# Fitting a nanobody to a PadR-family regulator

A tyrosine sits on a helix at the heart of this site, offering a binder an aromatic ring and a hydroxyl group, with several lysines nearby. It belongs to our target, an Acidobacterial-type PadR-family transcriptional regulator from Exiguobacterium. Every structure and binding outcome here is computed, not measured.

Target sequence: MPRNDTIELGELTDSMFYILLALTEPRHGYLIMQFVEELTAGRMQIGPASMYTIIKKLVAAGLIHPLDGDGKKKSYLITDAGRDLLRDDVKRRQAIVEDARFILEGEGHV

Starting nanobody: QVQLVESGGGLVQPGGSLRLSCVDSRSGVDPDLENWYRQAPGKERELVAALIDGDETDYADSVKGRFTISRDNAKNTVYLQMRDLKPEDTAVYYCNLVVVTDPDDDPWGQGTQVTVSS

Predicted structure:
Amino acid sequence: MPRNDTIELGELTDSMFYILLALTEPRHGYLIMQFVEELTAGRMQIGPASMYTIIKKLVAAGLIHPLDGDGKKKSYLITDAGRDLLRDDVKRRQAIVEDARFILEGEGHV
Amino acid sequence: QVQLVESGGGLVQPGGSLRLSCVDSRSGVDPDLENWYRQAPGKERELVAALIDGDETDYADSVKGRFTISRDNAKNTVYLQMRDLKPEDTAVYYCNLVVVTDPDDDPWGQGTQVTVSS
Repeated sequence: MPRNDTIELGELTDSMFYILLALTEPRHGYLIMQFVEELTAGRMQIGPASMYTIIKKLVAAGLIHPLDGDGKKKSYLITDAGRDLLRDDVKRRQAIVEDARFILEGEGHV
Repeated sequence: QVQLVESGGGLVQPGGSLRLSCVDSRSGVDPDLENWYRQAPGKERELVAALIDGDETDYADSVKGRFTISRDNAKNTVYLQMRDLKPEDTAVYYCNLVVVTDPDDDPWGQGTQVTVSS
């Protein structure tokens, strides 16, 4: 059985997570990169090759779709399935953080 | 089968110039992203230049100000103009085109060798 750390497990990589966040509103490729860099105050900088590889996977998975404009740059937008997966992944990340804080802050309960 | 052909590589002196070409034999292709990568012996392939959505560009820090990516839509050709070449630029150069709506893997060319002597 192949190891699967991707969408098939209901998990998002950090880059996929931030690209989906950027696409809760219509954005074309350059604006996605700008949004992620600004949102994270420079912690996440997604290169164009990585971004378009991810966009292609997200389109194929039905999590985003391209918008066809009047000869303008191609924009993308999250689907309902993409929003649901994003919400589930937020819950997963919250649980991971809480587990870590429990141990690191020494607030364990008997 | 093979859809991309890189050309224009060769042996050049430090400080010299080359223009690489990448020809896509498919007609009517409208890529969302055009890339040039390079791979030196014993190193991983690295992104050198990108043309994003037809007009925005991004370059590796090591080539900024020296390399220019461009496209001629009439010829389905992507160029990499390289100036002020350095021995560190010695590598096989590959082009890659991304079409978001194409379900197939993105095509790679066979590569073209650039050797900067000394």

Numbering runs sequentially along each chain, without an antibody scheme. Mutations are always the binder's, and each variant builds on the incumbent, the best design so far. CDR1, CDR2 and CDR3 are the binding loops.

## p.Asp32Trp, p.Glu56Val and p.Thr101Val

Asp32 in CDR1 touches target Tyr52 and forms a salt bridge with Lys74. Glu56 in CDR2 meets target Tyr30, and Thr101 in CDR3 grazes target Pro66. What if all three turn hydrophobic?

Result: The predicted effect is strongly negative, and no reliable pose emerges. Trading a salt bridge for tryptophan's bulk may contribute.

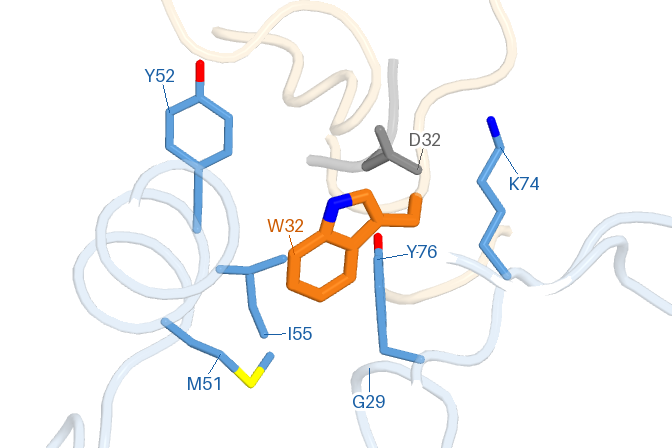
Binder p.Asp32Trp (old side chain gray, new orange) appears with target Tyr52, Lys74 and Tyr76 (blue). Only one of the repeated predictions is pictured each time, with dashes for its possible hydrogen bonds; the text goes by what most predictions agree on, which may be fewer bonds.

## p.Glu56Lys and p.Asp104Glu

Glu56 rests against target Tyr30, while Asp104 hydrogen-bonds through its backbone to target Lys56. What comes of reversing one charge and lengthening the other acid?

Result: Predicted binding is about the same, so the incumbent stays. Both contacts persist, plausibly because neither needs a particular charge.

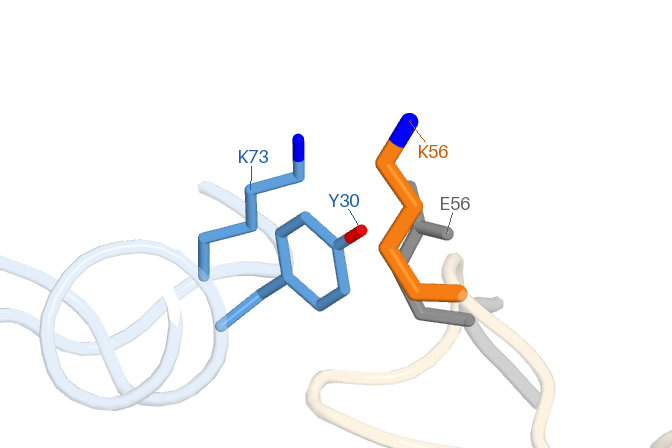
Binder p.Glu56Lys is shown with target Tyr30 and Lys73.

## p.Ile52Met and p.Val98Ile

Ile52 in CDR2 touches target Pro48, and Val98 in CDR3 scarcely reaches target Tyr52. How do longer hydrophobic side chains fare?

Result: The variant is predicted to bind more tightly and becomes the incumbent. Met52 spans target Met33, Pro48 and Tyr52, and Ile98 settles against the same tyrosine. Fuller nonpolar packing is the likely reason, from either mutation or both.

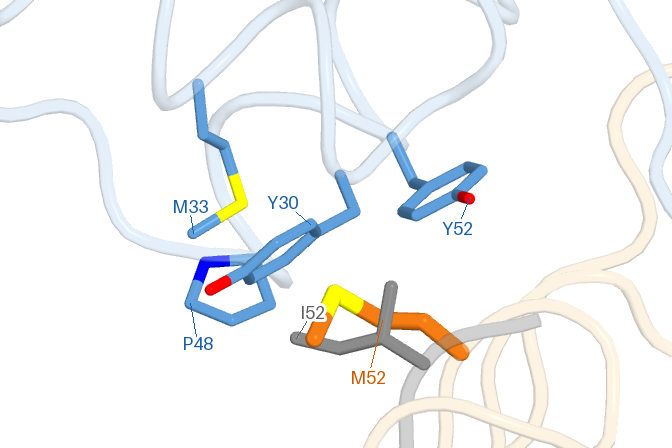
Binder p.Ile52Met sits among target Tyr30, Met33, Pro48 and Tyr52.

## p.Asp53Glu and p.Val100Ser

Asp53 in CDR2 hydrogen-bonds to target Tyr52. Val100 in CDR3 nestles among target Tyr52, Ile55, Val59 and Tyr76. What do a longer acid and a small polar residue do?

Result: This pair is far inferior by the score and cannot be placed confidently. Serine probably suits that hydrophobic patch poorly, though it is not tested alone.

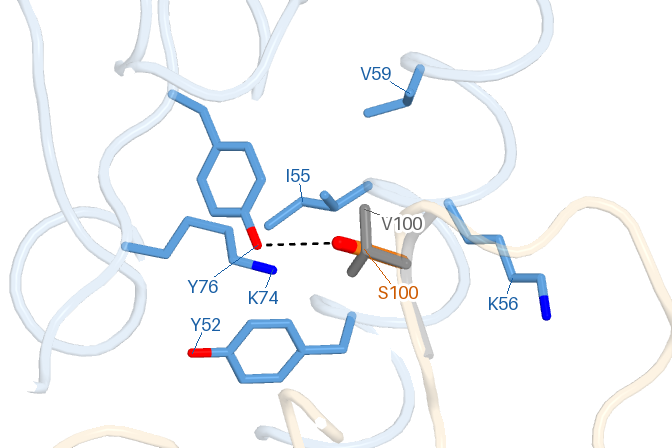
Binder p.Val100Ser faces target Tyr52, Ile55, Val59 and Tyr76.

## p.Asp53Gln, p.Ile98Leu and p.Val99Phe

Asp53 and Ile98 both contact target Tyr52, and Val99's backbone bonds to target Lys56. What happens with an amide, an isomer and an aromatic ring?

Result: The predicted effect is neutral, and the incumbent remains. Gln53 and Leu98 keep the tyrosine contacts. Gln53 adds a bond to target Lys74's backbone while Phe99 loses its own bond, so the changes may cancel.

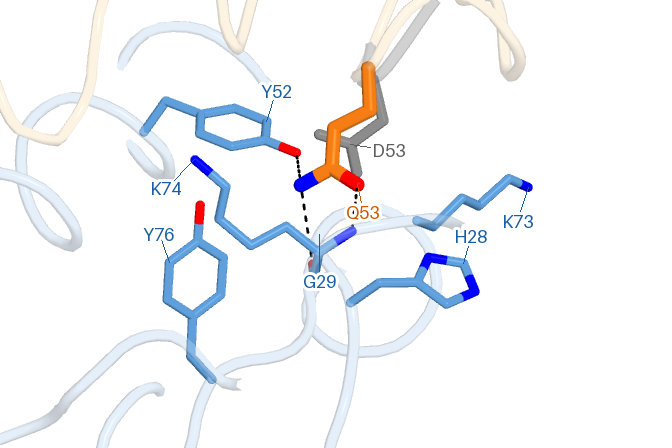
Binder p.Asp53Gln appears near target Tyr52, Lys73 and Lys74.

## p.Leu33Met and p.Asp53Val

Leu33 in CDR1 covers target Pro48, Ala49 and Tyr52, and Asp53 bonds to that tyrosine. How do methionine and valine compare?

Result: Much weaker binding is predicted. Met33 keeps its neighbors, but Val53 trades its hydrogen bond for contact with target Lys72 and Lys73. Binder Asp55 and Glu56 lose their salt bridges to target Lys73, suggesting a disturbed CDR2.

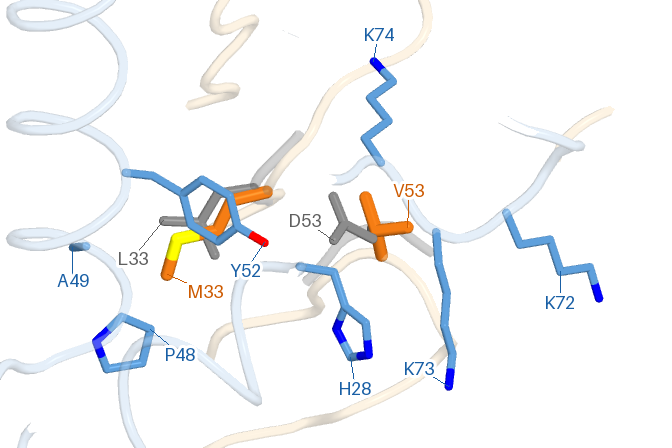
Binder p.Asp53Val and p.Leu33Met are drawn with target Pro48, Tyr52, Lys72 and Lys73.

## p.Glu56Asp and p.Thr101Arg

In the incumbent, Glu56 touches target Tyr30 and pairs with Lys73, while Thr101 only brushes target Pro66. What about a shorter acid and a long basic side chain?

Result: The variant is superior by the score, and both mutations carry forward. Asp56 retains both contacts. Arg101 lies against target Pro66 and forms a salt bridge with Asp68, a possible source of the gain, although other contacts also rearrange.

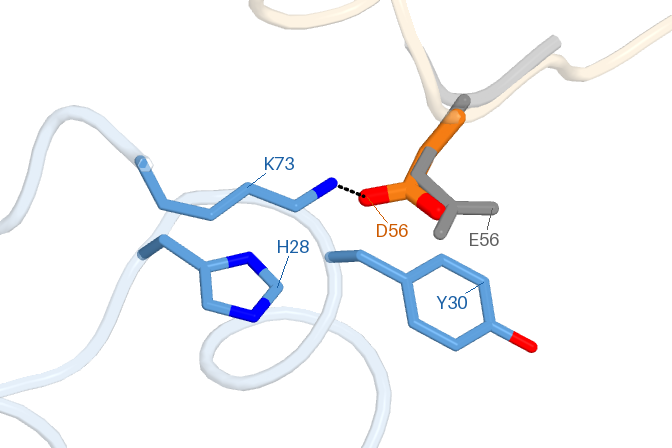
Binder p.Glu56Asp lies near target His28, Tyr30 and Lys73.

## p.Leu33Arg and p.Asp105Glu

Leu33 sits on target Pro48, Ala49 and Tyr52, and Asp105 in CDR3 skims target Lys56. What follows from arginine and a longer acid?

Result: The predicted effect is large and negative. Arg33 meets the same residues, perhaps at the cost of burying charge. Glu105 has no lasting contact, and binder Asp53 lets go of target Lys74.

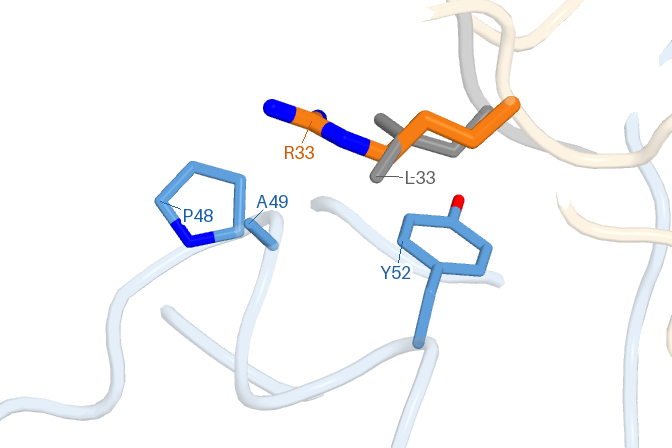
Binder p.Leu33Arg faces target Pro48, Ala49 and Tyr52.

## p.Asp30Thr and p.Leu33Pro

Asp30 in CDR1 pairs with target Lys74, and Leu33 covers the patch around target Pro48. How does the loop respond to threonine and proline?

Result: The variant is predicted to bind far more weakly, with no dependable pose. Proline may distort CDR1, and threonine cannot keep the salt bridge.

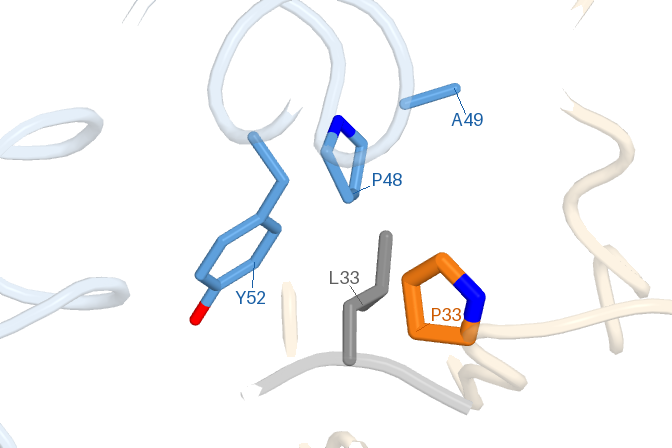
Binder p.Leu33Pro is shown with target Pro48, Ala49 and Tyr52.

## p.Arg101Glu and p.Pro103Asp

Arg101 contacts target Pro66 and Asp68, while Pro103 hardly meets target Lys56. What does a more acidic CDR3 do?

Result: The score is essentially level, leaving the incumbent in place. Asp103 finds no stable partner. Glu101 still touches target Pro66 but pairs with Lys74, suggesting that either charge can find a partner here.

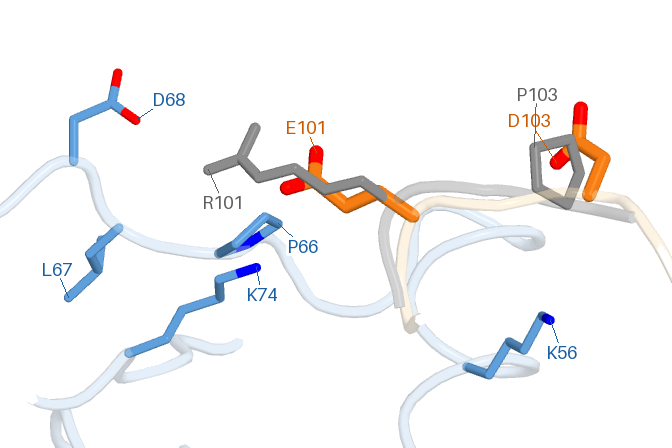
Binder p.Arg101Glu and p.Pro103Asp appear with target Lys56, Pro66, Asp68 and Lys74.

## p.Leu33Pro, p.Val99Ala and p.Asp104Tyr

Leu33 touches target Pro48, Ala49 and Tyr52, and the backbones of Val99 and Asp104 bond to target Lys56. How does proline fare in this company?

Result: The combination is far inferior by the score, and its placement is uncertain. Proline is again a suspect, though the CDR3 mutations may contribute.

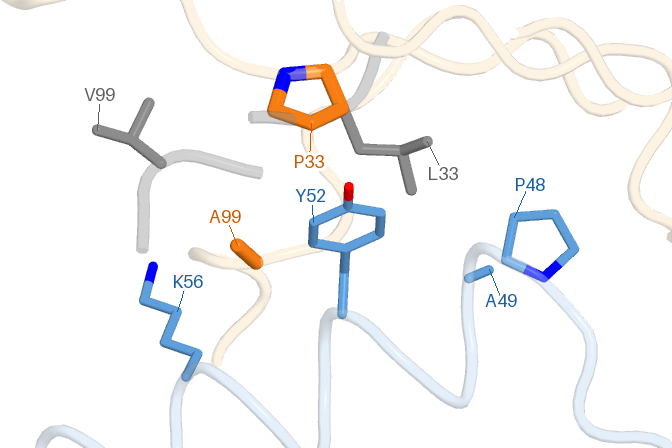
Binder p.Leu33Pro and p.Val99Ala, laid onto the earlier design's pose, appear with target Pro48, Tyr52 and Lys56.

## p.Pro31Gln, p.Leu33Trp and p.Asp56Leu

Pro31's backbone bonds to target Lys74, Leu33 covers the target's Pro48 patch, and Asp56 engages target Tyr30 and Lys73. What do bulkier residues bring?

Result: Predicted binding weakens sharply. Gln31 disengages, Leu56 lacks the salt bridge, and Trp33 shifts to target Met51, Tyr52 and Ile55. Its ring may be too large for leucine's place.

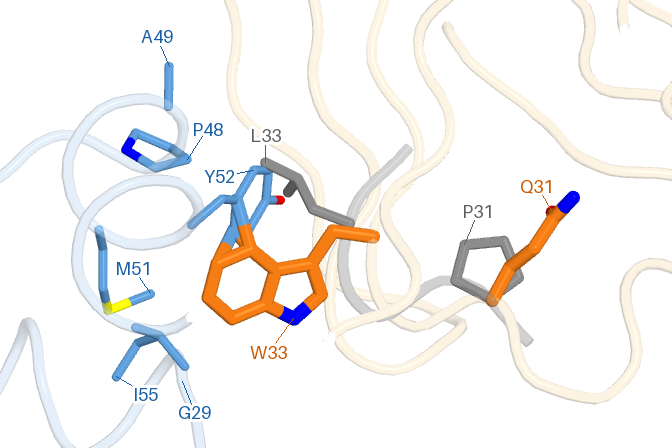
Binder p.Leu33Trp and p.Pro31Gln are drawn with target Pro48, Met51, Tyr52 and Ile55.

## p.Asp32Val and p.Asp58Asn

Asp32 touches target Tyr52 and Lys74 and hydrogen-bonds to Tyr76. Asp58 in CDR2 leans on target Pro48. What if both lose their charge?

Result: The predicted effect is strongly negative. Val32 keeps the packing without the hydrogen bond, while Asn58 and binder Ala50 slip from target Pro48. These losses probably add up.

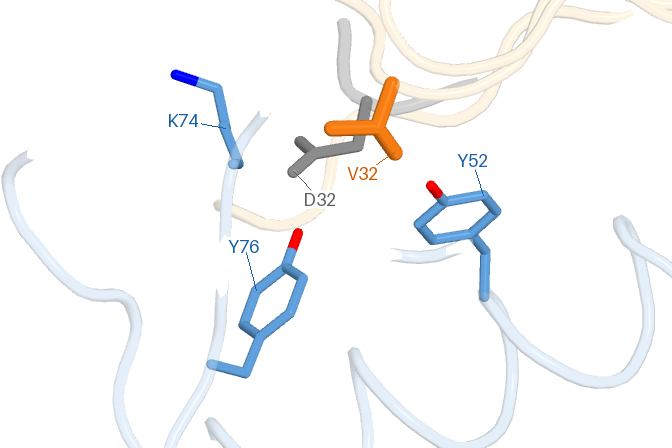
Binder p.Asp32Val sits by target Tyr52, Lys74 and Tyr76.

## p.Asp55Ile, p.Thr57Ala and p.Val99Ile

In CDR2, Asp55 forms a salt bridge with target Lys73, and Thr57 has no regular partner. Val99's backbone bonds to target Lys56. How do three nonpolar replacements fare?

Result: The predicted effect is positive, making this the incumbent. Ile55 lies along target Lys72 and Lys73, Ala57 stays clear, and Ile99 keeps the backbone bond. Packing against the lysines' hydrocarbon stems may help, as may binder Val100's renewed contact with target Tyr52.

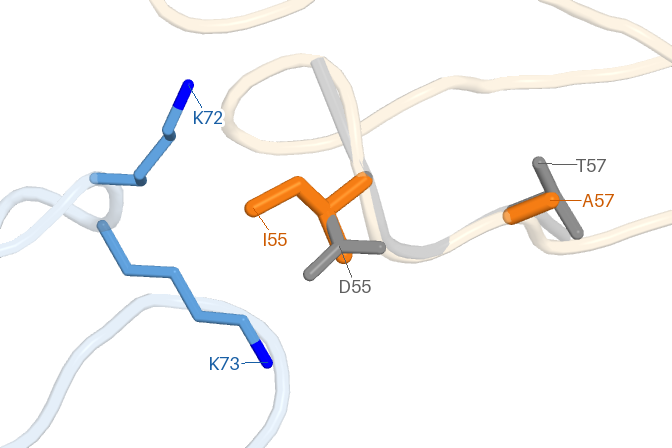
Binder p.Asp55Ile and p.Thr57Ala appear with target Lys72 and Lys73.

## p.Asp30Glu, p.Asp102Trp and p.Asp104Tyr

Asp30 holds target Lys74, while Asp102 and Asp104 offer their backbones to target Lys56. What changes with a longer acid and two aromatics?

Result: Predicted binding hardly moves, and the incumbent is kept. Glu30 loses contact, but both bonds to target Lys56 survive, presumably because they do not use the binder's side chains.

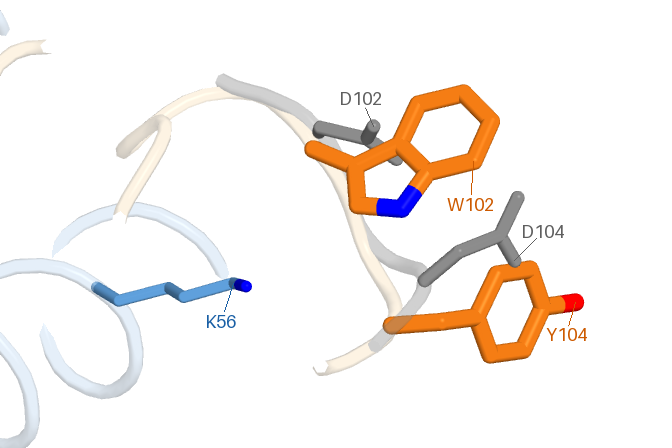
Binder p.Asp102Trp and p.Asp104Tyr are shown with target Lys56.

## p.Ile55Val, p.Asp56His and p.Ile98Val

Ile55 touches target Lys72 and Lys73, Asp56 meets target Tyr30 and Lys73, and Ile98 rests on target Tyr52. What if both isoleucines shrink and histidine replaces the acid?

Result: This variant is far inferior by the score. Val55 almost loses contact, His56 keeps only target Tyr30, and Val98 touches target Lys56 instead of Tyr52. Thinner packing and the missing salt bridge may act together.

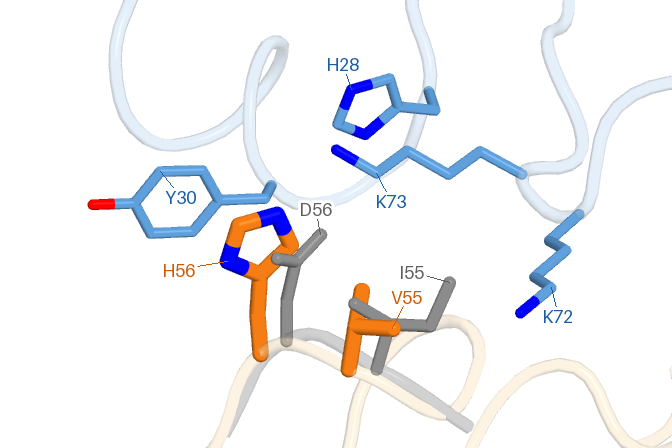
Binder p.Asp56His and p.Ile55Val lie near target Tyr30, Lys72 and Lys73.

## p.Leu33Lys and p.Ile99Leu

Leu33 contacts target Pro48, Ala49 and Tyr52, and Ile99's backbone bonds to target Lys56. How do lysine and leucine compare?

Result: Binding is predicted to be much weaker, and no convincing pose appears. Charge on a nonpolar patch is a plausible cause.

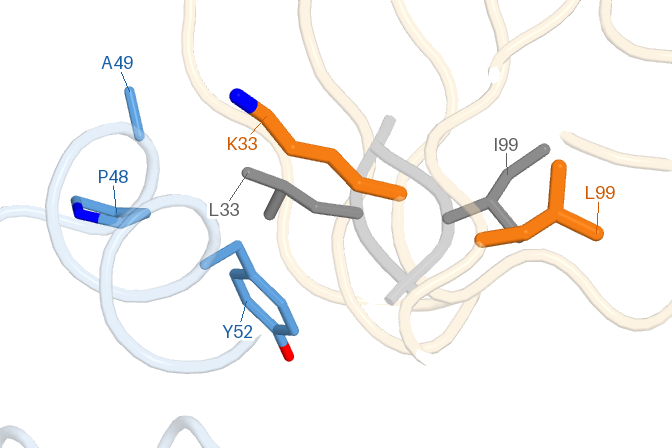
Binder p.Leu33Lys and p.Ile99Leu appear with target Pro48, Ala49 and Tyr52.

## The resulting nanobody

The best design carries p.Ile52Met, p.Asp55Ile, p.Glu56Asp, p.Thr57Ala, p.Val98Ile, p.Val99Ile and p.Thr101Arg. It is predicted to bind far more tightly than the start, with a confidently modeled interface.

Final sequence: QVQLVESGGGLVQPGGSLRLSCVDSRSGVDPDLENWYRQAPGKERELVAALMDGIDADYADSVKGRFTISRDNAKNTVYLQMRDLKPEDTAVYYCNLIIVRDPDDDPWGQGTQVTVSS

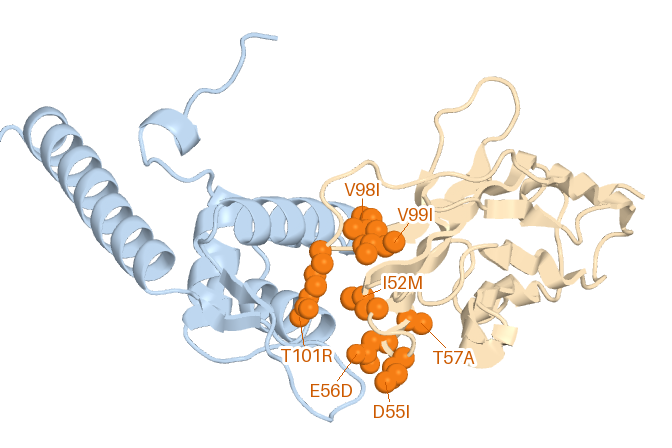
The whole final complex shows the target in pale blue and the binder in pale orange, with mutated side chains as orange spheres.

## What this target wants

The predictions favor a hydrophobic center around target Pro48 and Tyr52, supplied by binder Leu33, Met52, Ile98 and Val100. At the edge, they favor binder Asp32 and Asp56 facing target Lys74 and Lys73, and binder Ile55 along the lysine stems. Binder position 101 accepts a long side chain of either charge, while 102 and 104 bond through their backbones and tolerate aromatics.

Because mutations always came in groups, these preferences are inferences. The clearest warning concerns binder Leu33: every variant replacing it, whether with methionine, proline, tryptophan or a basic residue, is predicted to bind much more weakly. The predictions also argue against hydrophobic residues at binder position 32 and a small polar one at 100.